The target is the Hedgehog/Intein (Hint) domain-containing protein from Thioclava sp. SK-1.

Target sequence: MQLAQDMVVLTGIAQGATVSTLEGDLPVEYLTPGDRVITRSGARVLRAVTVTQVEAPMIRVQAGSLGHGRPGQDLLLGSETRVLLRDWRAKALFGRDQVLIEVAMLKDGRYVAEVSAHTNMFSLHFDMPEVIYVDGVELEADPEITCS

Starting binder sequence: NVEELFEAFINYFKKIDFNILALAFQRLYEEFEEIEEKGLSSEEREELLRKLEEQLAAFKEGREDYPGDPSDPINKAFDAIIEVYEEIIKELQ

In silico complex, binder last:
């Protein structure tokens, strides 16, 4: 039993992913409050970083599998992390050129798959909801605060 | 019946862990139910046809990402949704 050590983290970015910032693409584990992160709203100041060690199911997105060479490397995400689709999936599902959707909805058992992972998960917090660039994939940085 | 057919496909796609096709079928079913409740004007029918043809083209594009033989569960799943889209389009024409 690992309840005290295994927190359930449904959103976030696994250690090793790179985040686009005004100082360049940096590993997520190098980010600290005060860093200026590139978002779809412009450069924004990172207010907080939450790091949680997890042993849980996560979603692996194989390099290139979301079209346009994205992600640039395999990307490991919490299952409820919302990513921006820009390929055939957006048109097929929603009749749109792009759509933001939970990454778990994209599972295909091959390129986007659930895996068990033991890693550090990072959540990046800003003053407002932001969409950041992680290995070239647009994704939501701040999960909404949920009431329990 | 139609509801049973949609549920069977959705359950199959979930069984092979291909969530995007399960979602596609669920959304298609929801659109079908809305049409049955409200009906369609001639203009709404033509717009629906354009939407469905665009989605069908997108599924055919996506299929190209999954090379393999016809017996592969992923290829069967694409064949199923493409066939359903083609049949619905035929019925609306």
């Amino acid at each position: 039993m690992q309840l005290a050590q295994d927190m359930v983290v449904l959103t976030g970015i696994a250690q090793g992913a790179t985040v686009s910032t005004l100082e360049g693409d940096l590993p997520v584990e190098y980010l600290t409050p005060g860093d200026r992160v590139i978002t779809r709203s412009g450069a924004r100041v990172l207010r907080a970083v939450t790091v949680t060690q997890v042993e849980a199911p996560m979603i692996r997105v194989q390099a290139g599998s979301l079209g346009h060479g994205r992600p640039g490397q395999d990307l490991l995400l919490g299952s409820e992390t919302r990513v921006l689709l820009r390929d055939w999936r957006a048109k097929a599902l929603f009749g749109r050129d792009q759509v933001l959707i939970e990454v778990a909805m994209l599972k295909d058992g091959r390129y986007v798959a659930e895996v068990s992972a033991h890693t550090n998960m990072f959540s990046l917090h800003f003053d407002m909801p932001e969409v950041i660039y992680v290995d070239g994939v647009e994704l939501e940085a701040d999960p909404e605060i949920t009431c329990s | 019946n139609v509801e049973e057919l949609f549920e069977a496909f959705i359950n199959y796609f979930k069984k092979i862990d291909f969530n995007i096709l399960a979602l596609a079928f669920q959304r298609l079913y929801e659109e079908f139910e809305e049409i049955e409740e409200k009906g369609l004007s001639s203009e709404e029918r033509e717009e629906l046809l354009r939407k469905l043809e665009e989605q069908l083209a997108a599924f055919k594009e996506g299929r190209e990402d999954y090379p393999g033989d016809p017996s592969d569960p992923i290829n069967k799943a694409f064949d199923a949704i493409i066939e359903v889209y083609e049949e619905i389009i035929k019925e609306l024409q």

Every structure and every change in binding described here is a computed prediction, not a laboratory measurement.

Is R27L/Y66S an upgrade over the starting design, the best design so far, for binding? No, it's a predicted downgrade. In the starting design, Arg27 in the binder's second helix hydrogen-bonds through its side chain to the backbone of the target's Leu93 and lies against Phe94. Leu27 keeps only a slight touch on Leu93. Tyr66, in a binder loop, hydrogen-bonds to the target's Asp108 and also contacts Arg110 and Tyr111; Ser66 keeps just a hydrogen bond to Tyr111. A likely reason is that leucine's side chain cannot hydrogen-bond as arginine's does, though the two substitutions are not separated. The starting design remains the best.

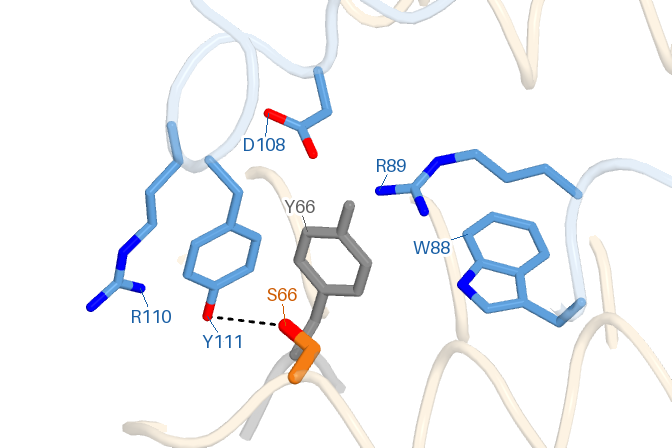
Close-up of Y66S, with the old side chain gray, the new one orange and the target's residues, including Asp108, Arg110 and Tyr111, blue. Throughout, dashed lines are the polar contacts of just the one model drawn; the description keeps to bonds found in a majority of the models.

With respect to the target, does the N19T/I20S mutant bind more tightly than the best design so far? Yes, it is predicted to bind more tightly. Both positions are in the binder's second helix. Asn19 hydrogen-bonds through its side chain to the backbone of the target's Ala104 and touches Met105 and Lys107; Thr19 gives up the Ala104 bond but keeps a backbone-to-backbone hydrogen bond with Lys107. Ile20 lies against the target's Arg89 and Leu93, while Ser20 sits against Leu106 and hydrogen-bonds to the backbone of Lys107 through both its backbone and its side chain. That extra side-chain bond, which isoleucine cannot make, may help. The gain comes even though the binder's Asp17 loses its salt bridge with Lys107. Both substitutions are carried forward.

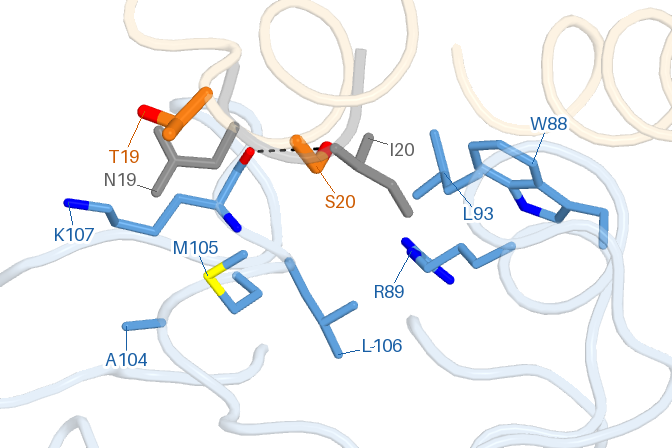
Close-up of N19T and I20S beside the target's Leu93, Ala104, Met105, Leu106 and Lys107.

Is F59V/Y66M deleterious to binding of the target? Yes, the prediction is strongly deleterious. In the best design so far, Phe59 in the binder's third helix rests on the target's Ala92 and Leu93, and Tyr66 hydrogen-bonds to Asp108 while touching Tyr111. The mutant is not placed reliably against the target, so its new contacts cannot be read. One plausible factor is that methionine lacks the hydroxyl group tyrosine uses for hydrogen bonding, but the smaller valine may matter as much. Neither substitution is kept.

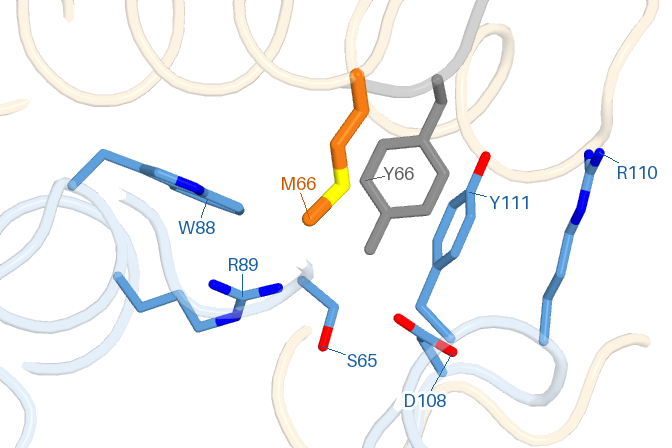
Close-up of Y66M near the target's Trp88, Asp108, Arg110 and Tyr111.

Is L23Y/G62S an upgrade over the best design so far for binding? No, it's a large predicted downgrade. Leu23, in the binder's second helix, sits against the target's Met105, one nonpolar side chain on another. Gly62, in the third helix, only grazes Trp88. Again the model finds no dependable placement for the mutant, so there are no new contacts to compare. Tyrosine is bulkier and more polar than leucine, which may suit the spot beside Met105 poorly; the part played by G62S is unknown. The best design is unchanged.

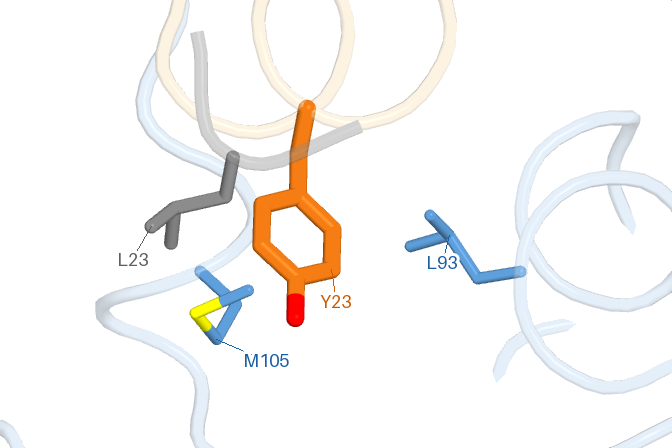
Close-up of L23Y beside the target's Leu93 and Met105.

With respect to the target, does the D17H/F78T mutant bind more tightly than the best design so far? No; binding is predicted to be far weaker. Asp17, in a binder loop, shares a backbone-to-backbone hydrogen bond with the target's Gly109 and lies against it. His17 only brushes Lys107, Asp108 and Gly109. Phe78, in the fourth helix, covers the target's Trp88, and Thr78 loses that contact. Elsewhere, Arg27 comes away from Phe94 and Gln55 loses its hydrogen bond to the backbone of Ala92. Swapping an aromatic ring for a small polar side chain beside a tryptophan is a reasonable suspect, but D17H changes contacts too. The mutant is set aside.

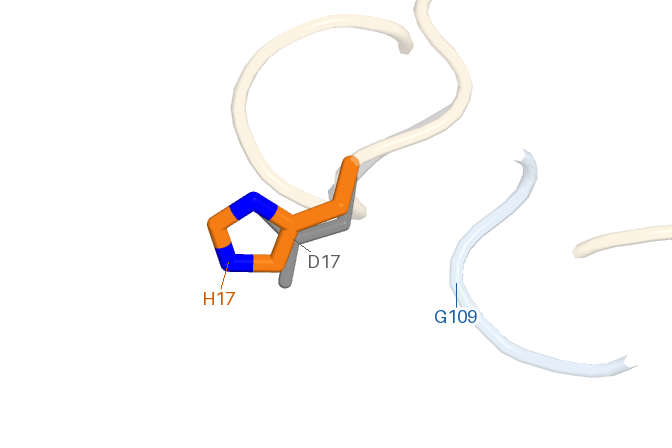
Close-up of D17H at the target's Gly109.

Is F18L/D65E deleterious to binding of the target? Yes, it is predicted to be deleterious. The direct contacts hardly show why. Leu18, in a binder loop, still rests on the target's Asp108, as Phe18 does. Glu65, in the third helix, keeps both hydrogen bonds that Asp65 makes, one to Trp88 and one from its backbone to Tyr111, but now brings its negative charge close to the target's Asp87. Farther off, the binder's Asp72 loses its salt bridge with Arg110, while Asp17 gains one with Lys107. These mixed changes do not settle the cause, and the best design stands.

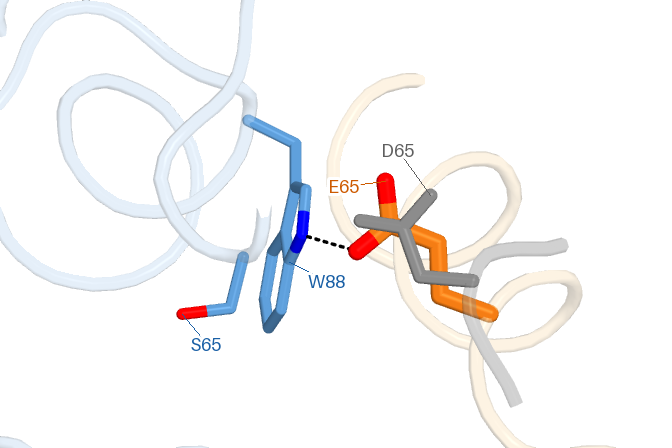
Close-up of D65E near the target's Ser65 and Trp88.

Is E54Q/D65W an upgrade over the best design so far for binding? No, it's a predicted downgrade. Glu54, in the binder's third helix, forms a salt bridge with the target's Lys91; Gln54 only skims that lysine. Trp65 gains broad contact with the target's Leu66, Gly67, Asp87 and Trp88, and keeps the backbone hydrogen bond to Tyr111, but loses the hydrogen bond Asp65 makes to Trp88. The binder's Ser20 also loses its hydrogen bonds to Lys107. The likeliest simple reason is that neutral glutamine cannot pair its charge with a lysine, though D65W may share the blame. Neither substitution is carried forward.

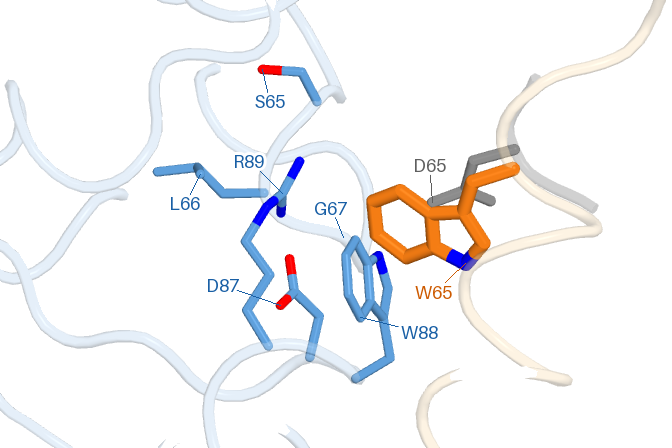
Close-up of D65W among the target's Leu66, Gly67, Asp87 and Trp88.

With respect to the target, does the G62Q/Y66H mutant bind more tightly than the best design so far? No; binding is predicted to be far weaker. Gln62, in the third helix, does gain a hydrogen bond to the target's Trp88 and lies against it, where Gly62 makes only slight contact. His66 bonds to Tyr111 instead of Asp108 and no longer touches Asp108. The binder's Asp65 also loses its hydrogen bonds to Trp88 and Tyr111. The new contact at 62 evidently does not make up for the rest, and losing the tyrosine's bond to Asp108 is a plausible part of the cost. The best design stays as it was.

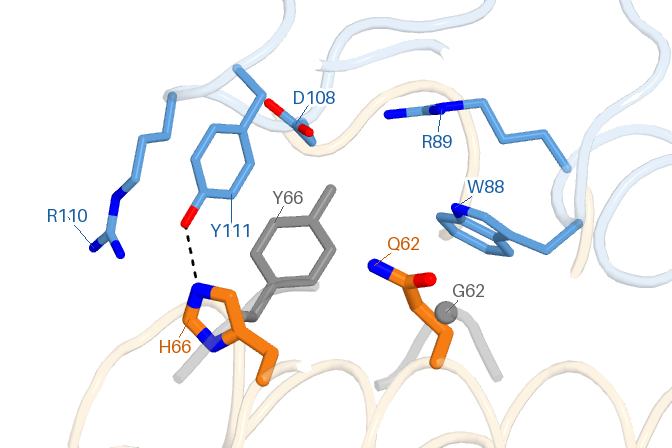
Close-up of Y66H and G62Q near the target's Trp88, Asp108 and Tyr111.

Is L5F/D17G deleterious to binding of the target? No; it is predicted to be advantageous. Position 5, in the binder's first helix, does not reliably touch the target with either leucine or phenylalanine. At position 17, glycine keeps the backbone-to-backbone hydrogen bond with the target's Gly109 but gives up the side-chain contact that aspartate adds. Thr19 also moves off Lys107, though it keeps its backbone bond there. The mutant therefore improves while touching the target slightly less, and the contacts do not explain why. Nor is it known which substitution helps. Both are carried forward.

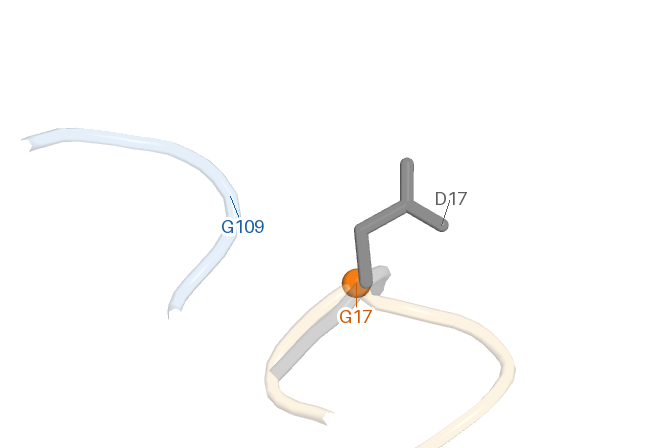
Close-up of D17G at the target's Gly109.

Is A24M/A58G an upgrade over the best design so far for binding? No, it's a large predicted downgrade. Met24, in the second helix, stays against the target's Leu93, just as Ala24 does. Ala58, in the third helix, sits on Lys91 and Ala92, whereas Gly58 has only faint contact with them and with Trp88. The backbone hydrogen bonds from Gly17 to Gly109 and from Thr19 to Lys107 disappear as well. Glycine has no side chain to fill the space alanine occupies, which may contribute, but the larger methionine could be what disturbs the second helix. The mutant is dropped.

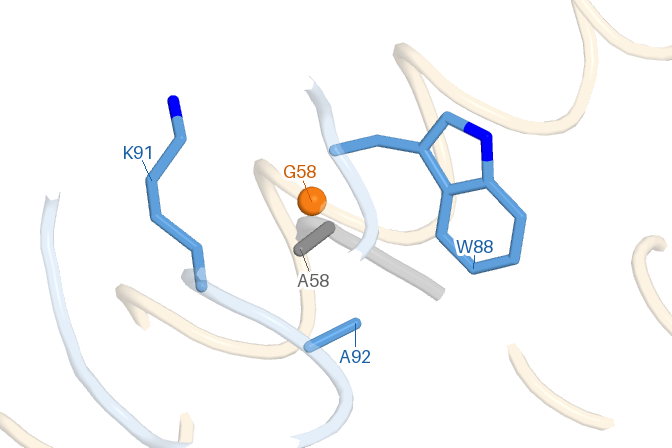
Close-up of A58G beside the target's Trp88, Lys91 and Ala92.

With respect to the target, does the Q55M/D72S mutant bind more tightly than the best design so far? No; binding is predicted to be far weaker. Gln55, in the binder's third helix, hydrogen-bonds through its side chain to the backbone of the target's Ala92. Met55 makes only loose contact with Lys91, Ala92 and Gly95. Asp72, in a loop, forms a salt bridge with Arg110, and Ser72 does not hold any contact with the target. Each substitution removes a polar partner: methionine is a poor hydrogen bonder, and serine carries no charge to offer an arginine. How the loss divides between them is unknown. The best design is kept.

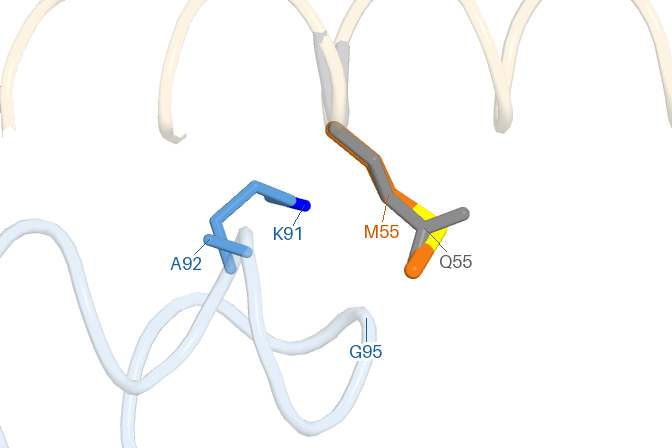
Close-up of Q55M near the target's Lys91, Ala92 and Gly95.

Is Q55R/F59V deleterious to binding of the target? Yes, the prediction is strongly deleterious. Arg55 loses the hydrogen bond to the backbone of Ala92 and merely grazes the target's Lys91, Ala92 and Gly95. Val59 still rests on Ala92 but no longer reaches Leu93, as Phe59 does. Nearby, the binder's Glu54 comes away from Lys91, and Ser20 loses its side-chain bond to the backbone of Lys107. Valine's smaller size fits the lost Leu93 contact, while arginine puts a positive charge near a lysine; either could contribute. Neither is kept.

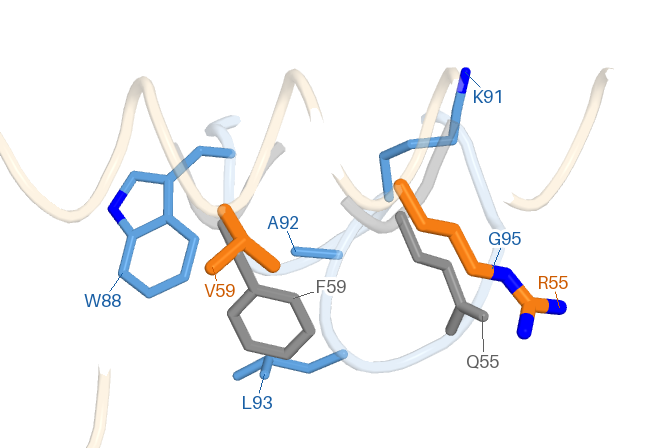
Close-up of F59V and Q55R near the target's Lys91, Ala92, Leu93 and Gly95.

Is S20W/F59K an upgrade over the best design so far for binding? No, it's a large predicted downgrade. Ser20 sits against the target's Leu106 and hydrogen-bonds to the backbone of Lys107, while Phe59 covers Ala92 and Leu93. With both replaced, the model cannot place the binder with confidence, so the new contacts stay unknown. Tryptophan is far larger than serine and may not fit where serine does, but the charged lysine at 59 is an equally open suspect. The best design is unchanged.

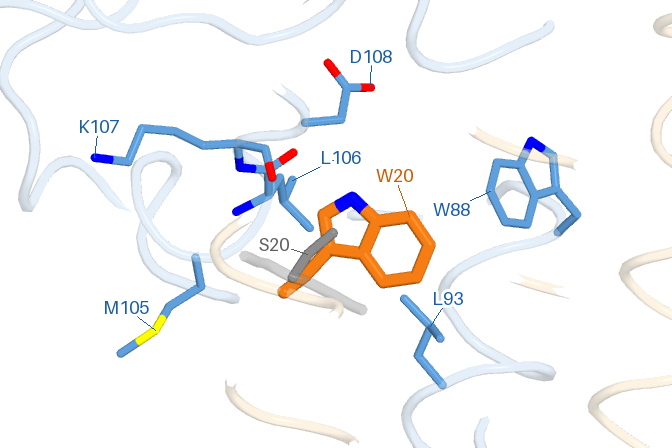
Close-up of S20W near the target's Leu93, Met105, Leu106 and Lys107.

With respect to the target, does the N1P/A58G mutant bind more tightly than the best design so far? No; binding is predicted to be weaker. Position 1, in the loop at the start of the binder, makes no lasting contact with the target before or after. At position 58, Ala58 sits on the target's Lys91 and Ala92, while Gly58 is left with faint contact to Trp88 and Ala92. The loss of alanine's small nonpolar side chain is the more visible change, so it is the likelier cause, though A58G is never tried alone. The mutant is not carried forward.

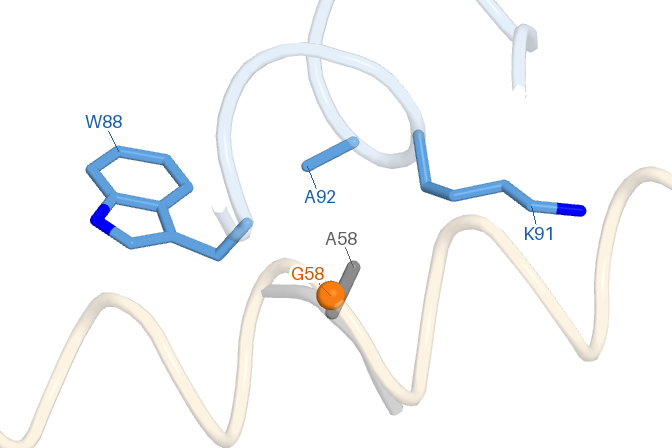
Close-up of A58G beside the target's Trp88, Lys91 and Ala92.

Is Q55R/Y66E deleterious to binding of the target? Yes, the prediction is strongly deleterious. Arg55 again lacks glutamine's hydrogen bond to the backbone of Ala92. Tyr66 contacts the target's Trp88, Asp108 and Tyr111 and hydrogen-bonds to Asp108; Glu66 keeps only Tyr111, touching it and hydrogen-bonding to it. Asp65 loses its hydrogen bonds to Trp88 and Tyr111 too. A negatively charged glutamate is likely to be unwelcome near the target's negatively charged Asp108, though Q55R may add to the harm. The best design stands.

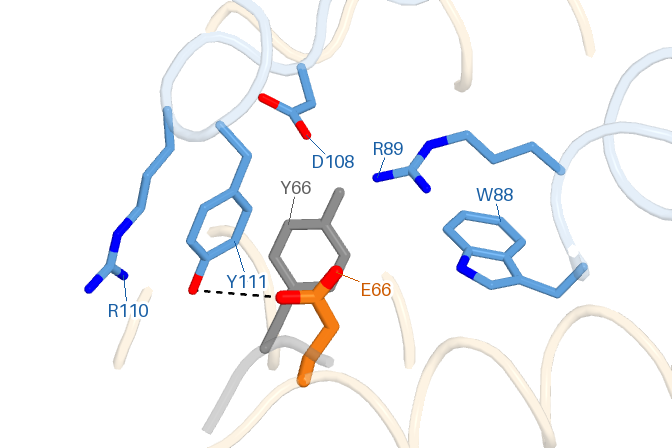
Close-up of Y66E near the target's Trp88, Asp108, Arg110 and Tyr111.

Is F18W/R27M an upgrade over the best design so far for binding? No, it's a large predicted downgrade. Trp18 keeps the contact with the target's Asp108 and adds one with Trp88. Met27, however, loses everything Arg27 provides: the side-chain hydrogen bond to the backbone of Leu93 and the contact with Phe94. Ser20 also loses its hydrogen bonds to Lys107. Methionine cannot replace arginine's hydrogen bonding, which probably matters here, but the bulkier tryptophan is not cleared. Neither substitution is kept.

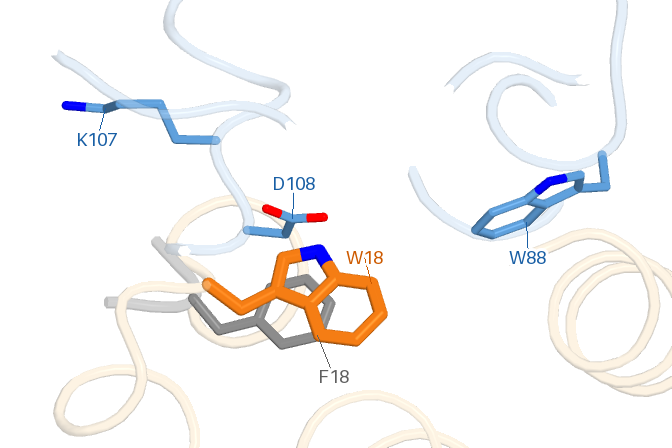
Close-up of F18W near the target's Trp88, Lys107 and Asp108.

With respect to the target, does the G17Y/F18N mutant bind more tightly than the best design so far? No; binding is predicted to be weaker. Tyr17 keeps the backbone-to-backbone hydrogen bond with the target's Gly109, and Asn18 still touches Asp108. Thr19 even regains contact with Lys107, and Tyr66 reaches Arg110, while Ala24 comes off Leu93. These contacts do not account for the result, and the two substitutions cannot be told apart. The best design is again unchanged.

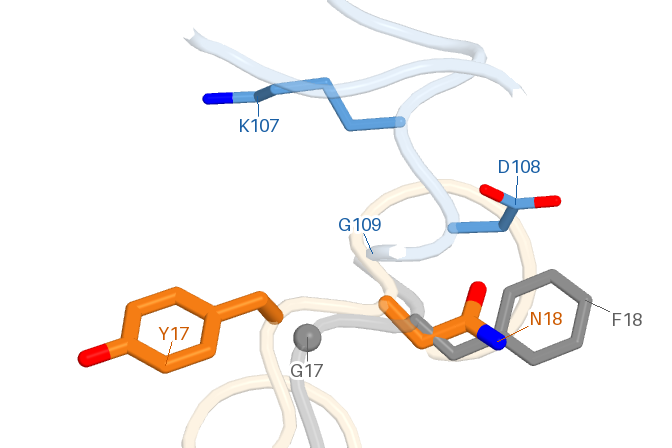
Close-up of G17Y and F18N near the target's Lys107, Asp108 and Gly109.

The best design overall is therefore the starting design with N19T/I20S and L5F/D17G, and it is predicted to bind far better than the start.

Final binder sequence: NVEEFFEAFINYFKKIGFTSLALAFQRLYEEFEEIEEKGLSSEEREELLRKLEEQLAAFKEGREDYPGDPSDPINKAFDAIIEVYEEIIKELQ

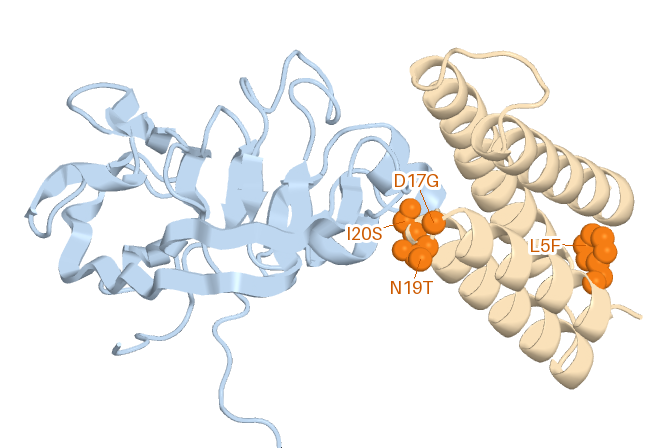
The whole final complex, with the target pale blue, the binder pale orange and the side chains that differ from the start shown as orange spheres.

What does this target want from a binder? The predictions favor a second helix with a small polar residue at 20 that can bond to the backbone of the target's Lys107, with threonine at 19 beside it, and arginine at 27 to reach the backbone of Leu93. On the third helix they favor glutamate at 54 for Lys91, glutamine at 55 for the backbone of Ala92, alanine at 58, and phenylalanine at 59 over Ala92 and Leu93. Tyrosine at 66, bonded to Asp108, has the broadest support: serine, methionine, histidine and glutamate all appear in weaker mutants. Leucine at 23, aspartate at 65 and 72, and phenylalanine at 18 and 78 also look worth keeping, as does glycine at 17. What the predictions disfavor is trading these hydrogen bonds and charge pairs for greasy or mismatched side chains, or counting on added contact alone to pay for their loss. Because every mutant carries two substitutions, each of these preferences is a lead rather than a proven rule.